The starting design is a 70-residue minibinder that lays its strands, loops and a helix against an alpha/beta fold hydrolase from Actinomycetes. All structures and binding effects here are computed estimates, untested by experiment.

Target: MTGDPLVLIHGAQHGGWCWRETLGPLRGLGYDAHAITLTGLGERAHLLTPDVDLNTHITDVLALIEAEELTGVTLVGHSYGGLVAAGVTAALRHPAVRRLVHLDSVVPVDGDSVITATQYGDLIAQARTVADGVAVIPVGDATAMGVRGDDLAWVRRRMTAQPYATVTTPLHLPDGWNDGVEQVYLRCVTEPGAEPRPAPPRVDESAGWRYFELHSGHDAMVDAPGELVALLDKVCAGEEAVA

Starting design: MKKFKIKDYPPGFGFELFYDKDNNEALRFTTAKGETVTIRKKDGKVEVTVEDEDGNIEVYENENEKDILE

Modelled complex:
């Protein structure tokens, strides 16, 4: 009796906890929504080992999809979670993955890792710290995630260190990996203008990518959960509206 | 225009990669003192802004991202 399956994949240093204000409302709209916590993060931080990498996280999501017997899934990848979602899409392909939603993330190409996909990789690498024999990027201030006011303390209490191997693992996206998969980019903007910004690099509207702006900080699921839910519903319903 | 040196603003963490209003890759982080640092491409160089908790903004210009590390 459930509607379309959604899998919500958190970004770096987060966990399934970040979707707390979106998960219930999405289910209230009829979606079969699932919020994963990736190995070594959130309430699974005790599972952190040196071997935890991007492929571990891709496997986490694949295992969830298999166990829940999800078909035609919409993946929502926030930030780092966008790379995880792309890897899952490459493994399962259309029609098992119906839609890939990039929530304020860098859109990856084959061979990208977090470190190598940006001109700032060497700067990010300086945050590498070894804790209990495991390389991590330690927890920072939630202010940089666009979280303010009362929500700042809430997020900070729940953030956990990012396994460093996850930001160095290259992503494998073979040719045709996203064939037939609907591509959607949701951009978080704090100061919206009179006109929408041009779509980010690699968002190809001429190839059918849909582009939307959301008035929020980077952590939209915390900063603007109601607006995010409404936009996700519009995204999913828009593809279904053609009768 | 003065140069930004990472050693003067040690990261507290919270790195965010995003596309700025001109669709350039940008990096944002918070320093150990609570300042917000934003690094972005501008006019073929790198602009760095540092905003303190009071909203005061310092602006720096570097040749490239590697210049920041020196």
């Amino acid at each position: 009796m459930t509607g379309d399956p959604l899998v919500l994949i958190h970004g770096a240093q987060h966990g399934g906890w970040c979707w707390r204000e979106t998960l219930g409302p999405l289910r209230g709209l009829g979606y079969d929504a699932h919020a994963i916590t990736l190995t070594g993060l959130g309430e699974r931080a005790h599972l952190l080992t040196p071997d935890v990498d991007l492929n571990t996280h891709i496997t986490d999501v694949l295992a969830l999809i298999e166990a829940e017997e999800l078909t035609g899934v919409t993946l929502v990848g926030h930030s780092y979670g966008g790379l995880v979602a792309a890897g899952v899409t490459a493994a399962l392909r259309h029609p098992a993955v119906r839609r890939l939603v990039h929530l304020d993330s860098v859109v990856p190409v084959d061979g990208d890792s977090v470190i190598t996909a940006t001109q700032y990789g060497d700067l990010i690498a300086q945050a590498r710290t070894v804790a209990d024999g495991v390389a991590v990027i330690p927890v920072g201030d939630a202010t940089a995630m666009g979280v303010r006011g009362d929500d700042l303390a809430w997020v900070r209490r729940r953030m956990t260190a990012q396994p460093y191997a996850t930001v160095t693992t290259p992503l494998h996206l073979p040719d045709g990996w996203n064939d037939g998969v609907e591509q959607v980019y949701l951009r978080c903007v704090t100061e919206p203008g009179a006109e929408p910004r041009p779509a980010p690099p690699r968002v190809d509207e001429s190839a059918g990518w849909r582009y939307f702006e959301l008035h929020s900080g980077h952590d939209a699921m915390v900063d603007a959960p109601g607006e995010l839910v409404a936009l996700l519903d519009k995204v999913c319903a828009g593809e279904e509206a053609v009768a | 225009m003065k140069k930004f040196k990472i050693k003067d603003y040690p990261p507290g963490f919270g790195f965010e990669l995003f596309y700025d209003k001109d669709n350039n890759e940008a990096l944002r982080f918070t320093t150990a003192k609570g300042e917000t640092v934003t690094i972005r491409k501008k006019d073929g160089k790198v602009e760095v802004t540092v905003e303190d908790e009071d909203g005061n903004i310092e602006v720096y210009e570097n040749e490239n991202e590697k210049d920041i590390l020196e």

Binder Ile6, Phe15, Leu17, Leu27, Ile39 and Leu69 cover a largely hydrophobic patch around target Tyr120, Leu123 and Ile124. Binder Tyr19 and Asn23 sit by target Arg187 and the loop from Pro198 to Pro201, while binder Phe13 rests on the target loop around Val139. Each step applies swaps to the parent, the best design so far.

## Step 1: positions 19, 23, 30, 39

The Tyr19→Asp + Asn23→Gly + Thr30→Val + Ile39→Ala variant shows poorer predicted binding and cannot be placed reliably. Glycine lacks the amide with which Asn23 bonds to target Arg187 and the backbone of Pro198 and Ala199. Shrinking Tyr19 and Ile39 probably also costs packing on target Pro200, Pro201 and Tyr120. The parent stays.

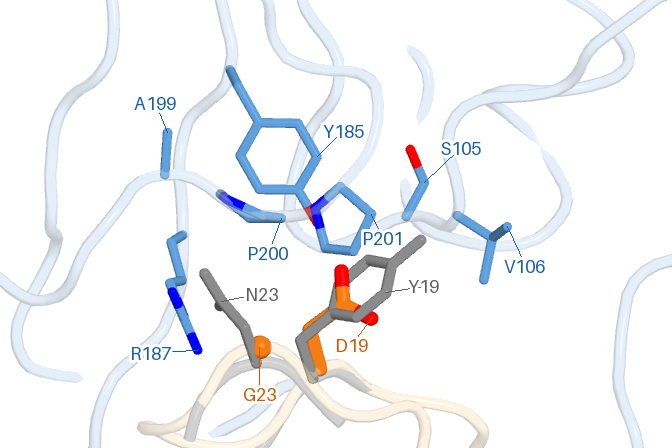
Tyr19→Asp + Asn23→Gly laid onto the parent's pose, with old side chains gray, new ones orange and target residues, including Arg187 and Pro201, blue. In every panel, a dashed line is a polar contact in that particular model; only those that persist from model to model count as bonds in the text.

## Step 2: positions 19, 21, 23, 25

When Tyr19→Phe + Lys21→Glu + Asn23→Gly + Glu25→Gln is applied, binding is expected to weaken. No dependable pose emerges. The Asn23 amide is again missing, and position 25, which hydrogen-bonds to target Thr118 and Gln119 in the parent, loses its charge. Either could contribute, and the swaps are dropped.

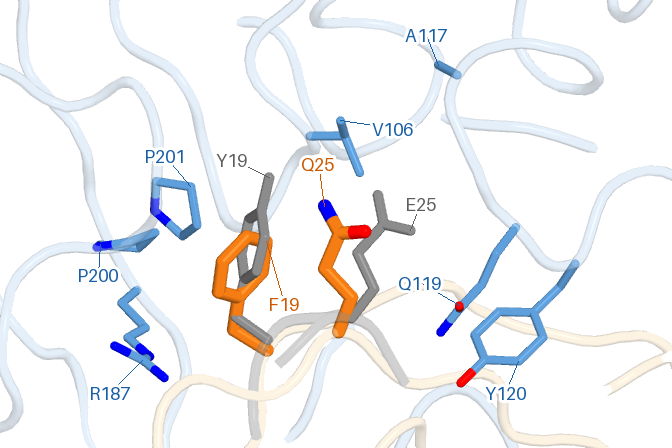
Tyr19→Phe + Glu25→Gln overlaid on the parent's pose, near target Gln119, Tyr120 and Pro200.

## Step 3: positions 15, 25

Modeling suggests that, upon Phe15→Trp + Glu25→Asp, the binder gains affinity. The larger ring trades target Ile124 for Leu123, and the shorter acid gives up hydrogen bonds to target Thr118 and Gln119 but packs against Tyr120. The pose shifts: binder Gly12 and Gly14 make backbone hydrogen bonds to target Gly140 and Gln13, and binder Phe13 reaches target Arg156. This better seated loop may explain the gain. The variant becomes the parent.

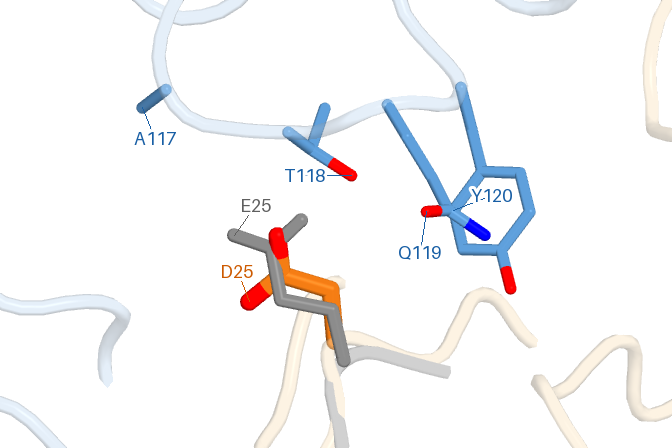
Glu25→Asp beside target Thr118, Gln119 and Tyr120.

## Step 4: positions 21, 39

In this model, Lys21→Val + Ile39→Leu appears to leave the binder worse at binding, with its placement uncertain. Valine may be too short to lie along target Arg197 as lysine does, and leucine's different branching may fit target Tyr120 less well. Neither swap is kept.

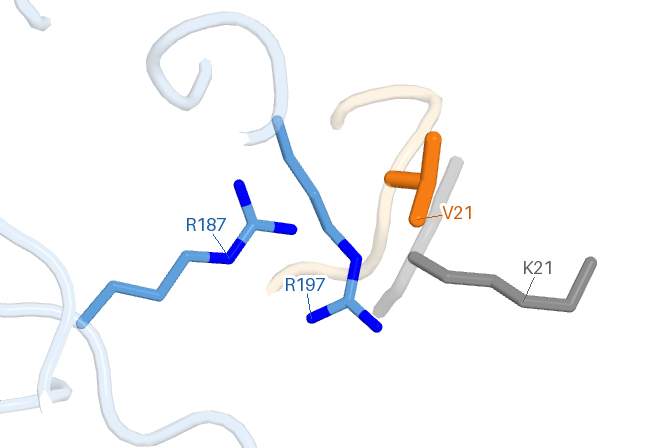
Lys21→Val laid onto the parent's pose, near target Arg187 and Arg197.

## Step 5: positions 21, 25, 32, 41

Next comes Lys21→Ser + Asp25→Ile + Ala32→Leu + Lys41→Thr. It is predicted to hurt binding badly and is discarded. Without a trustworthy pose, the parent offers the only clues: binder Lys21 leans on target Arg197 and binder Lys41 hydrogen-bonds to target Gln119, distances that serine and threonine may not span.

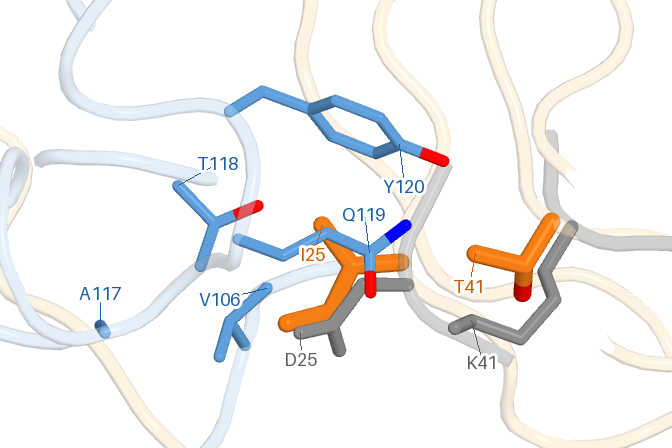
Asp25→Ile + Lys41→Thr overlaid on the parent's pose, by target Thr118, Gln119 and Tyr120.

## Step 6: positions 6, 15, 16, 36

If the binder takes on Ile6→Trp + Trp15→Phe + Glu16→Gln + Thr36→Ile, its predicted engagement is greatly enhanced. Trp6 extends from target Leu123 to Gln126, and the restored Phe15 settles on target Ile124 and Ile137. Gln16 stays against target His218 while removing a charge that, in the starting design, lies near the equally negative target Asp104.

Unlike the threonine, Ile36 packs against target Arg148, which also gains hydrogen bonds from the backbones of binder Gly34 and Glu51. Broader packing and less repulsion plausibly outweigh the lost bond from binder Lys41 to target Gln119, though no swap is isolated. All four carry forward.

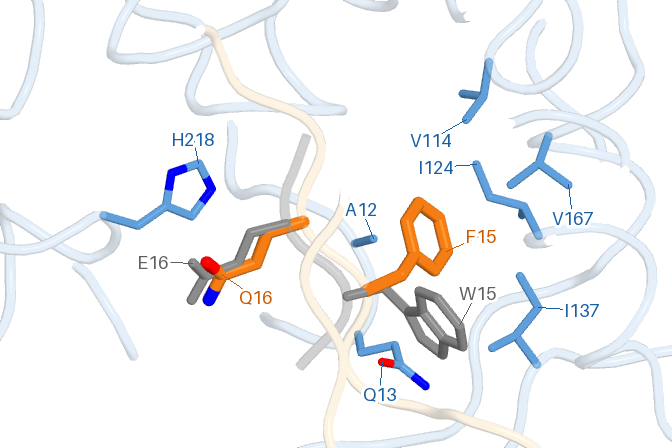
Trp15→Phe + Glu16→Gln among target Ile124, Ile137 and His218.

## Step 7: positions 27, 32, 65

The Leu27→Lys + Ala32→Phe + Glu65→Ala variant shows far poorer computed binding and no settled pose. Leu27 nestles among target Tyr120, Leu123 and Ile124, where burying a charge is probably costly. Ala65 also cannot keep the glutamate's hydrogen bond to target Gln119. The parent stands.

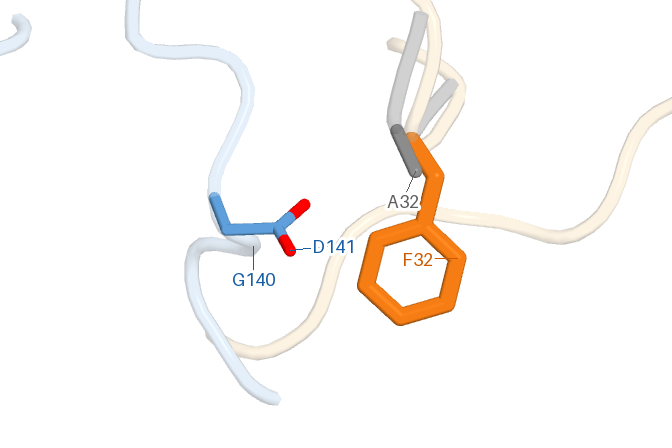
Ala32→Phe laid onto the parent's pose, near target Gly140 and Asp141.

## Step 8: positions 26, 36, 40

With Ala26→Ile + Ile36→Val + Arg40→Lys applied, binding is expected to weaken sharply. Valine, one carbon shorter, loses the packing on target Arg148. Positions 26 and 40 still only graze target Tyr120, yet binder Tyr19 loses its hold on target Val107 and Tyr185, suggesting that the sheet sits differently. The swaps are dropped.

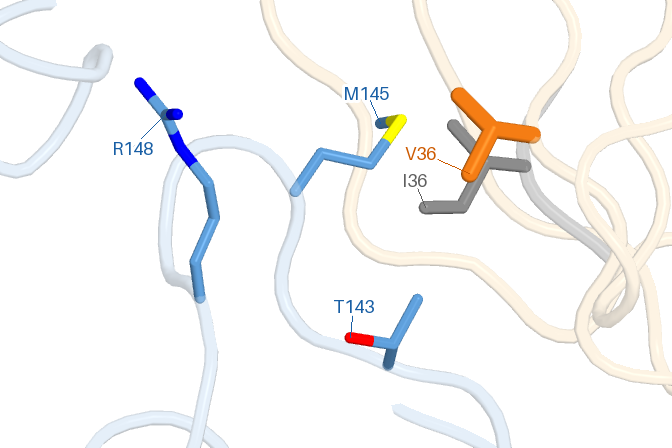
Ile36→Val with target Thr143, Met145 and Arg148.

## Step 9: positions 13, 17, 23, 53

Modeling suggests that, upon Phe13→Trp + Leu17→His + Asn23→Ile + Glu53→Trp, the binder loses much affinity. Its placement is unclear, but two mismatches seem likely: polar histidine replaces a leucine lying on target Ile124, and nonpolar isoleucine replaces an amide bonded to target Arg187. Nothing carries forward.

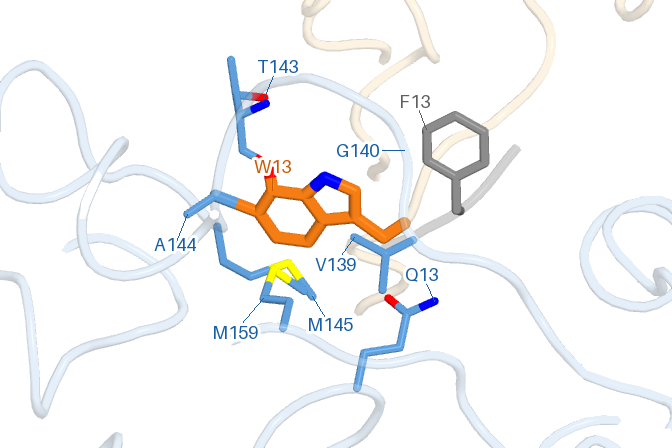
Phe13→Trp near target Val139, Gly140 and Met159.

## Step 10: positions 19, 23, 32

In this model, Tyr19→Glu + Asn23→Gly + Ala32→Glu appears to leave the binder much worse at binding, without a reliable pose. The parent's Tyr19 packs among target Val106, Tyr185, Pro200 and Pro201 and bonds to the Val107 backbone. Glutamate probably suits that pocket poorly, and the Asn23 amide goes too. The parent stays.

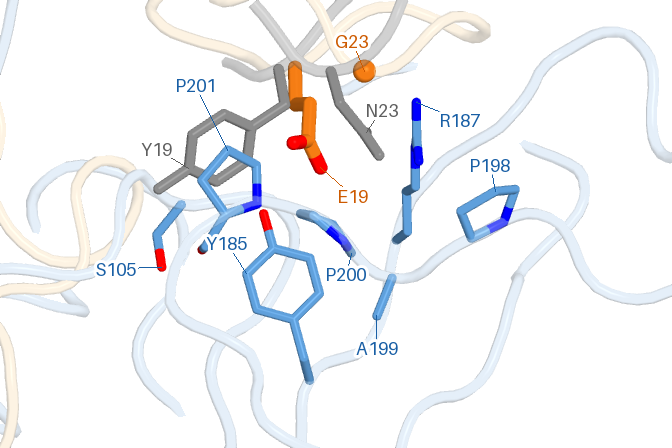
Tyr19→Glu + Asn23→Gly overlaid on the parent's pose, by target Tyr185, Arg187 and Pro201.

## Step 11: positions 19, 30

Consider Tyr19→Asp + Thr30→Met. It is predicted to hurt binding severely and is set aside. The variant cannot be positioned with confidence. A small acid presumably leaves the tyrosine pocket unfilled, while methionine lacks the hydroxyl with which Thr30 bonds to target Arg156.

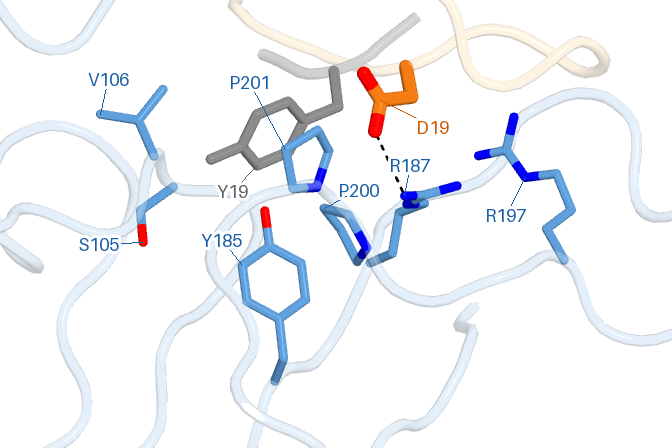
Tyr19→Asp among target Val106, Tyr185, Pro200 and Pro201.

## Step 12: positions 16, 19, 25

If the binder takes on Gln16→Asn + Tyr19→Phe + Asp25→Tyr, its modeled engagement is heavily impaired. Asn16 adds contacts with target Ala144 and Met145, and Tyr25 reaches target Val106. However, Phe19 has no hydroxyl for the target Val107 backbone, binder Phe13 leaves target Val139 and Gly140, and binder Gly14 loses target Gln13. These losses apparently outweigh the additions, and the parent remains.

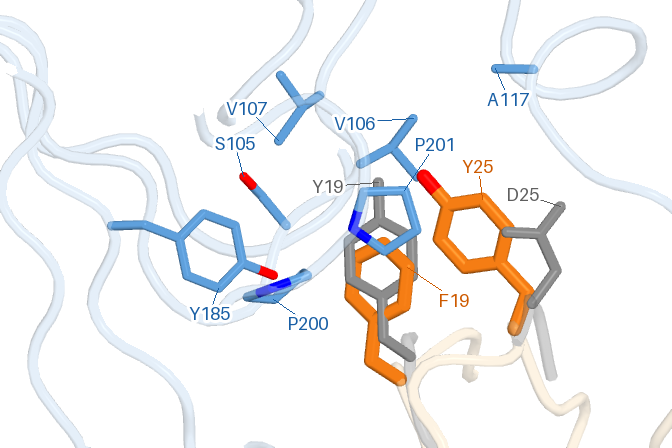
Tyr19→Phe + Asp25→Tyr with target Val106, Val107 and Tyr185.

## Step 13: positions 32, 65, 68

The Ala32→Met + Glu65→Val + Ile68→Leu variant shows better predicted binding. Met32 reaches target Gly140, whereas alanine has no steady contact. Val65 gives up a hydrogen bond to target Gln119 but adds packing on Leu123, which binder Leu68 still covers. Binder Phe13 trades target Gly140 for Leu152, and binder Thr30 releases target Arg156. Fuller hydrophobic coverage may account for the gain. This is the new parent.

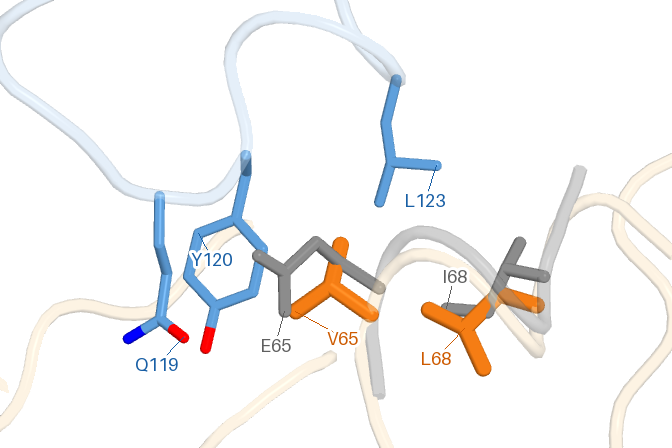
Glu65→Val + Ile68→Leu against target Gln119, Tyr120 and Leu123.

## Step 14: positions 20, 40

When Asp20→Glu + Arg40→Leu is applied, binding is expected to weaken greatly. Glu20 gains a backbone hydrogen bond to target Arg187, position 40 still just brushes target Tyr120, and binder Phe13 slips off target Leu152. These contacts do not explain so large a drop. Both swaps are discarded.

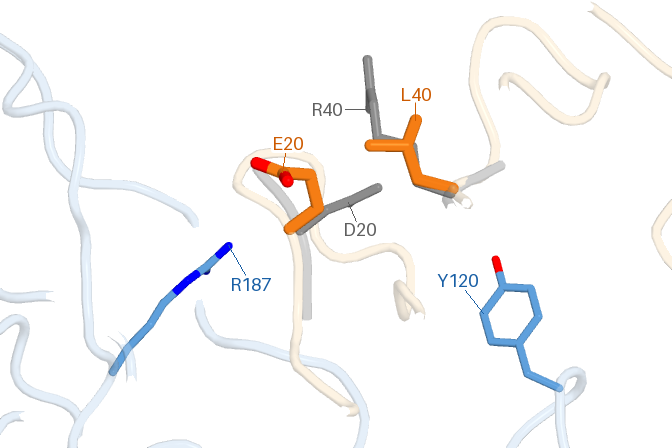
Asp20→Glu + Arg40→Leu with target Tyr120 and Arg187.

## Step 15: positions 15, 25, 34

Modeling suggests that, upon Phe15→Tyr + Asp25→Ile + Gly34→Glu, affinity falls steeply. Tyr15 moves from target Ala127 and Ile137 to Ile124, Ile25 cannot bond to the target Gln119 backbone, and Glu34 loses glycine's backbone bond to target Arg148. Glycine may permit a conformation that glutamate resists. The bond from binder Gly12 to target Gly140 also goes. The parent is retained.

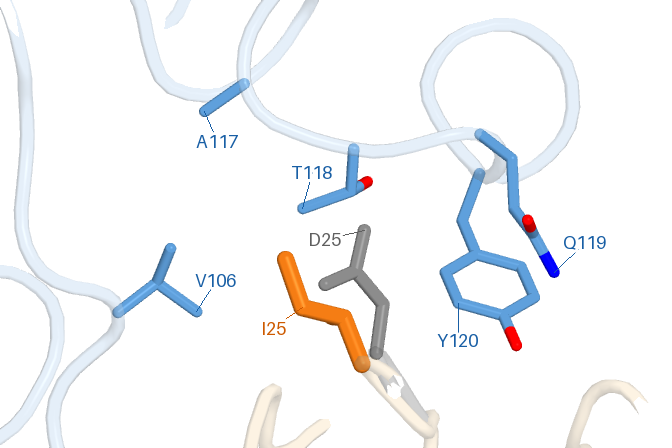
Asp25→Ile beside target Val106, Thr118, Gln119 and Tyr120.

## Step 16: positions 16, 19, 21, 36

In this model, Gln16→Thr + Tyr19→Phe + Lys21→Tyr + Ile36→Gln appears to leave the binder far worse at binding. No clear pose results. Likely liabilities are the missing Tyr19 hydroxyl and a polar replacement for the isoleucine lying along target Arg148. None of the swaps is kept.

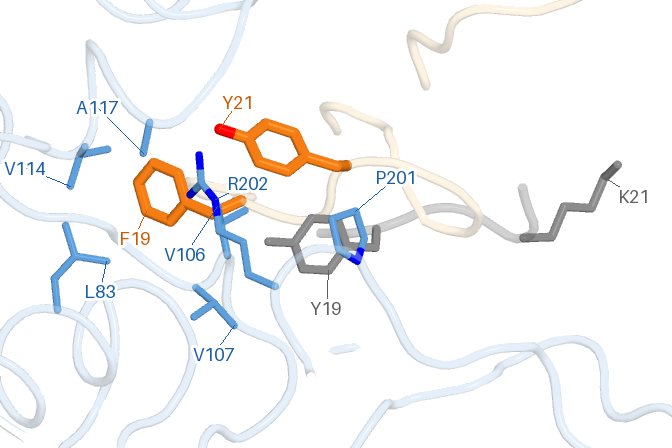
Tyr19→Phe + Lys21→Tyr laid onto the parent's pose, near target Val106, Val107 and Pro201.

## Step 17: positions 6, 12, 53

Take Trp6→Phe + Gly12→Pro + Glu53→Val. It is predicted to hurt binding greatly and is dropped. Phe6 still touches target Leu123 and Gln126, but Pro12 loses the backbone bond to target Gly140, and binder Phe13 leaves target Leu152, Arg156 and Met159. Proline, rigid and without a backbone NH, probably reshapes the loop.

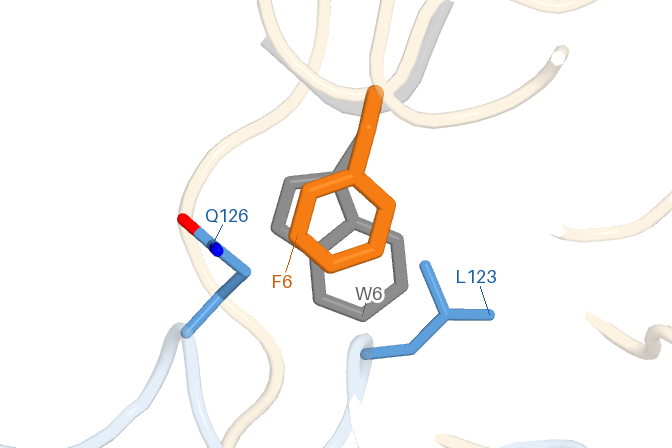
Trp6→Phe against target Leu123 and Gln126.

## Step 18: positions 16, 17, 26, 68

If the binder takes on Gln16→Tyr + Leu17→Tyr + Ala26→Met + Leu68→Trp, its predicted engagement is severely impaired, and its position is unresolved. Every swap adds bulk, which may crowd places where the parent already meets target His218, Ile124 and Leu123. The parent stays.

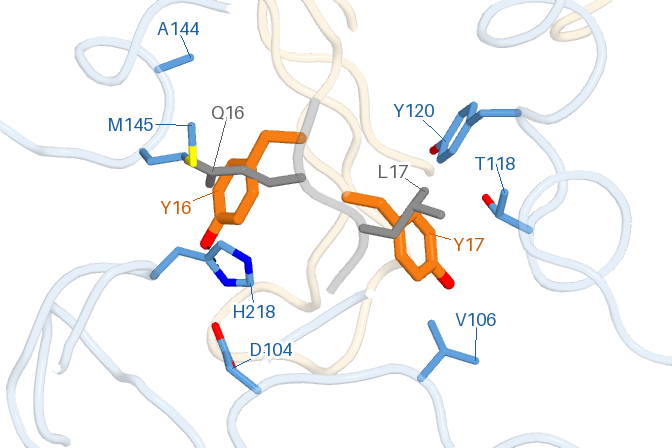
Leu17→Tyr + Gln16→Tyr near target Asp104, Thr118 and His218.

## What the target wants

The best design comes from step 13 and is predicted to bind far better than the start. It carries Ile6→Trp + Glu16→Gln + Glu25→Asp + Ala32→Met + Thr36→Ile + Glu65→Val + Ile68→Leu.

Final design: MKKFKWKDYPPGFGFQLFYDKDNNDALRFTTMKGEIVTIRKKDGKVEVTVEDEDGNIEVYENENVKDLLE

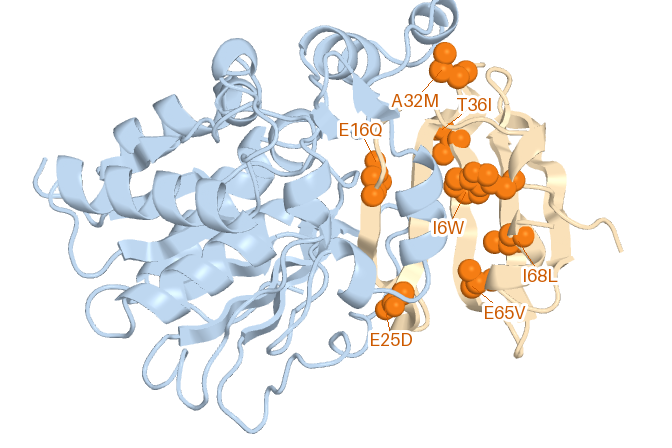
The final complex, with the target pale blue, the binder pale orange and side chains that differ from the start as orange spheres.

Because swaps come in groups, individual preferences are inferences. The predictions favor hydrophobic cover from target Tyr120 to Ala127: aromatics at binder positions 6 and 15, and aliphatic side chains at 17, 27, 39, 65, 68 and 69.

They also favor specific polar anchors. Binder Tyr19 offers a ring to target Pro200 and Pro201 and a hydroxyl to Val107. Binder Asn23 bridges target Arg187 and the nearby backbone, binder Asp25 bonds to the target backbone at Gln119 and Tyr120, and neutral binder Gln16 rests on target His218. In the binder's loops, Gly12 and Gly14 supply backbone bonds while Phe13 and Met32 add nonpolar packing. Binder Gly34 and Ile36 hold target Arg148, helped by a salt bridge from binder Glu51.

The predictions disfavor replacing binder Tyr19 or Asn23, putting charged or bulkier side chains at 17 and 27, and giving up the glycines whose backbones meet the target.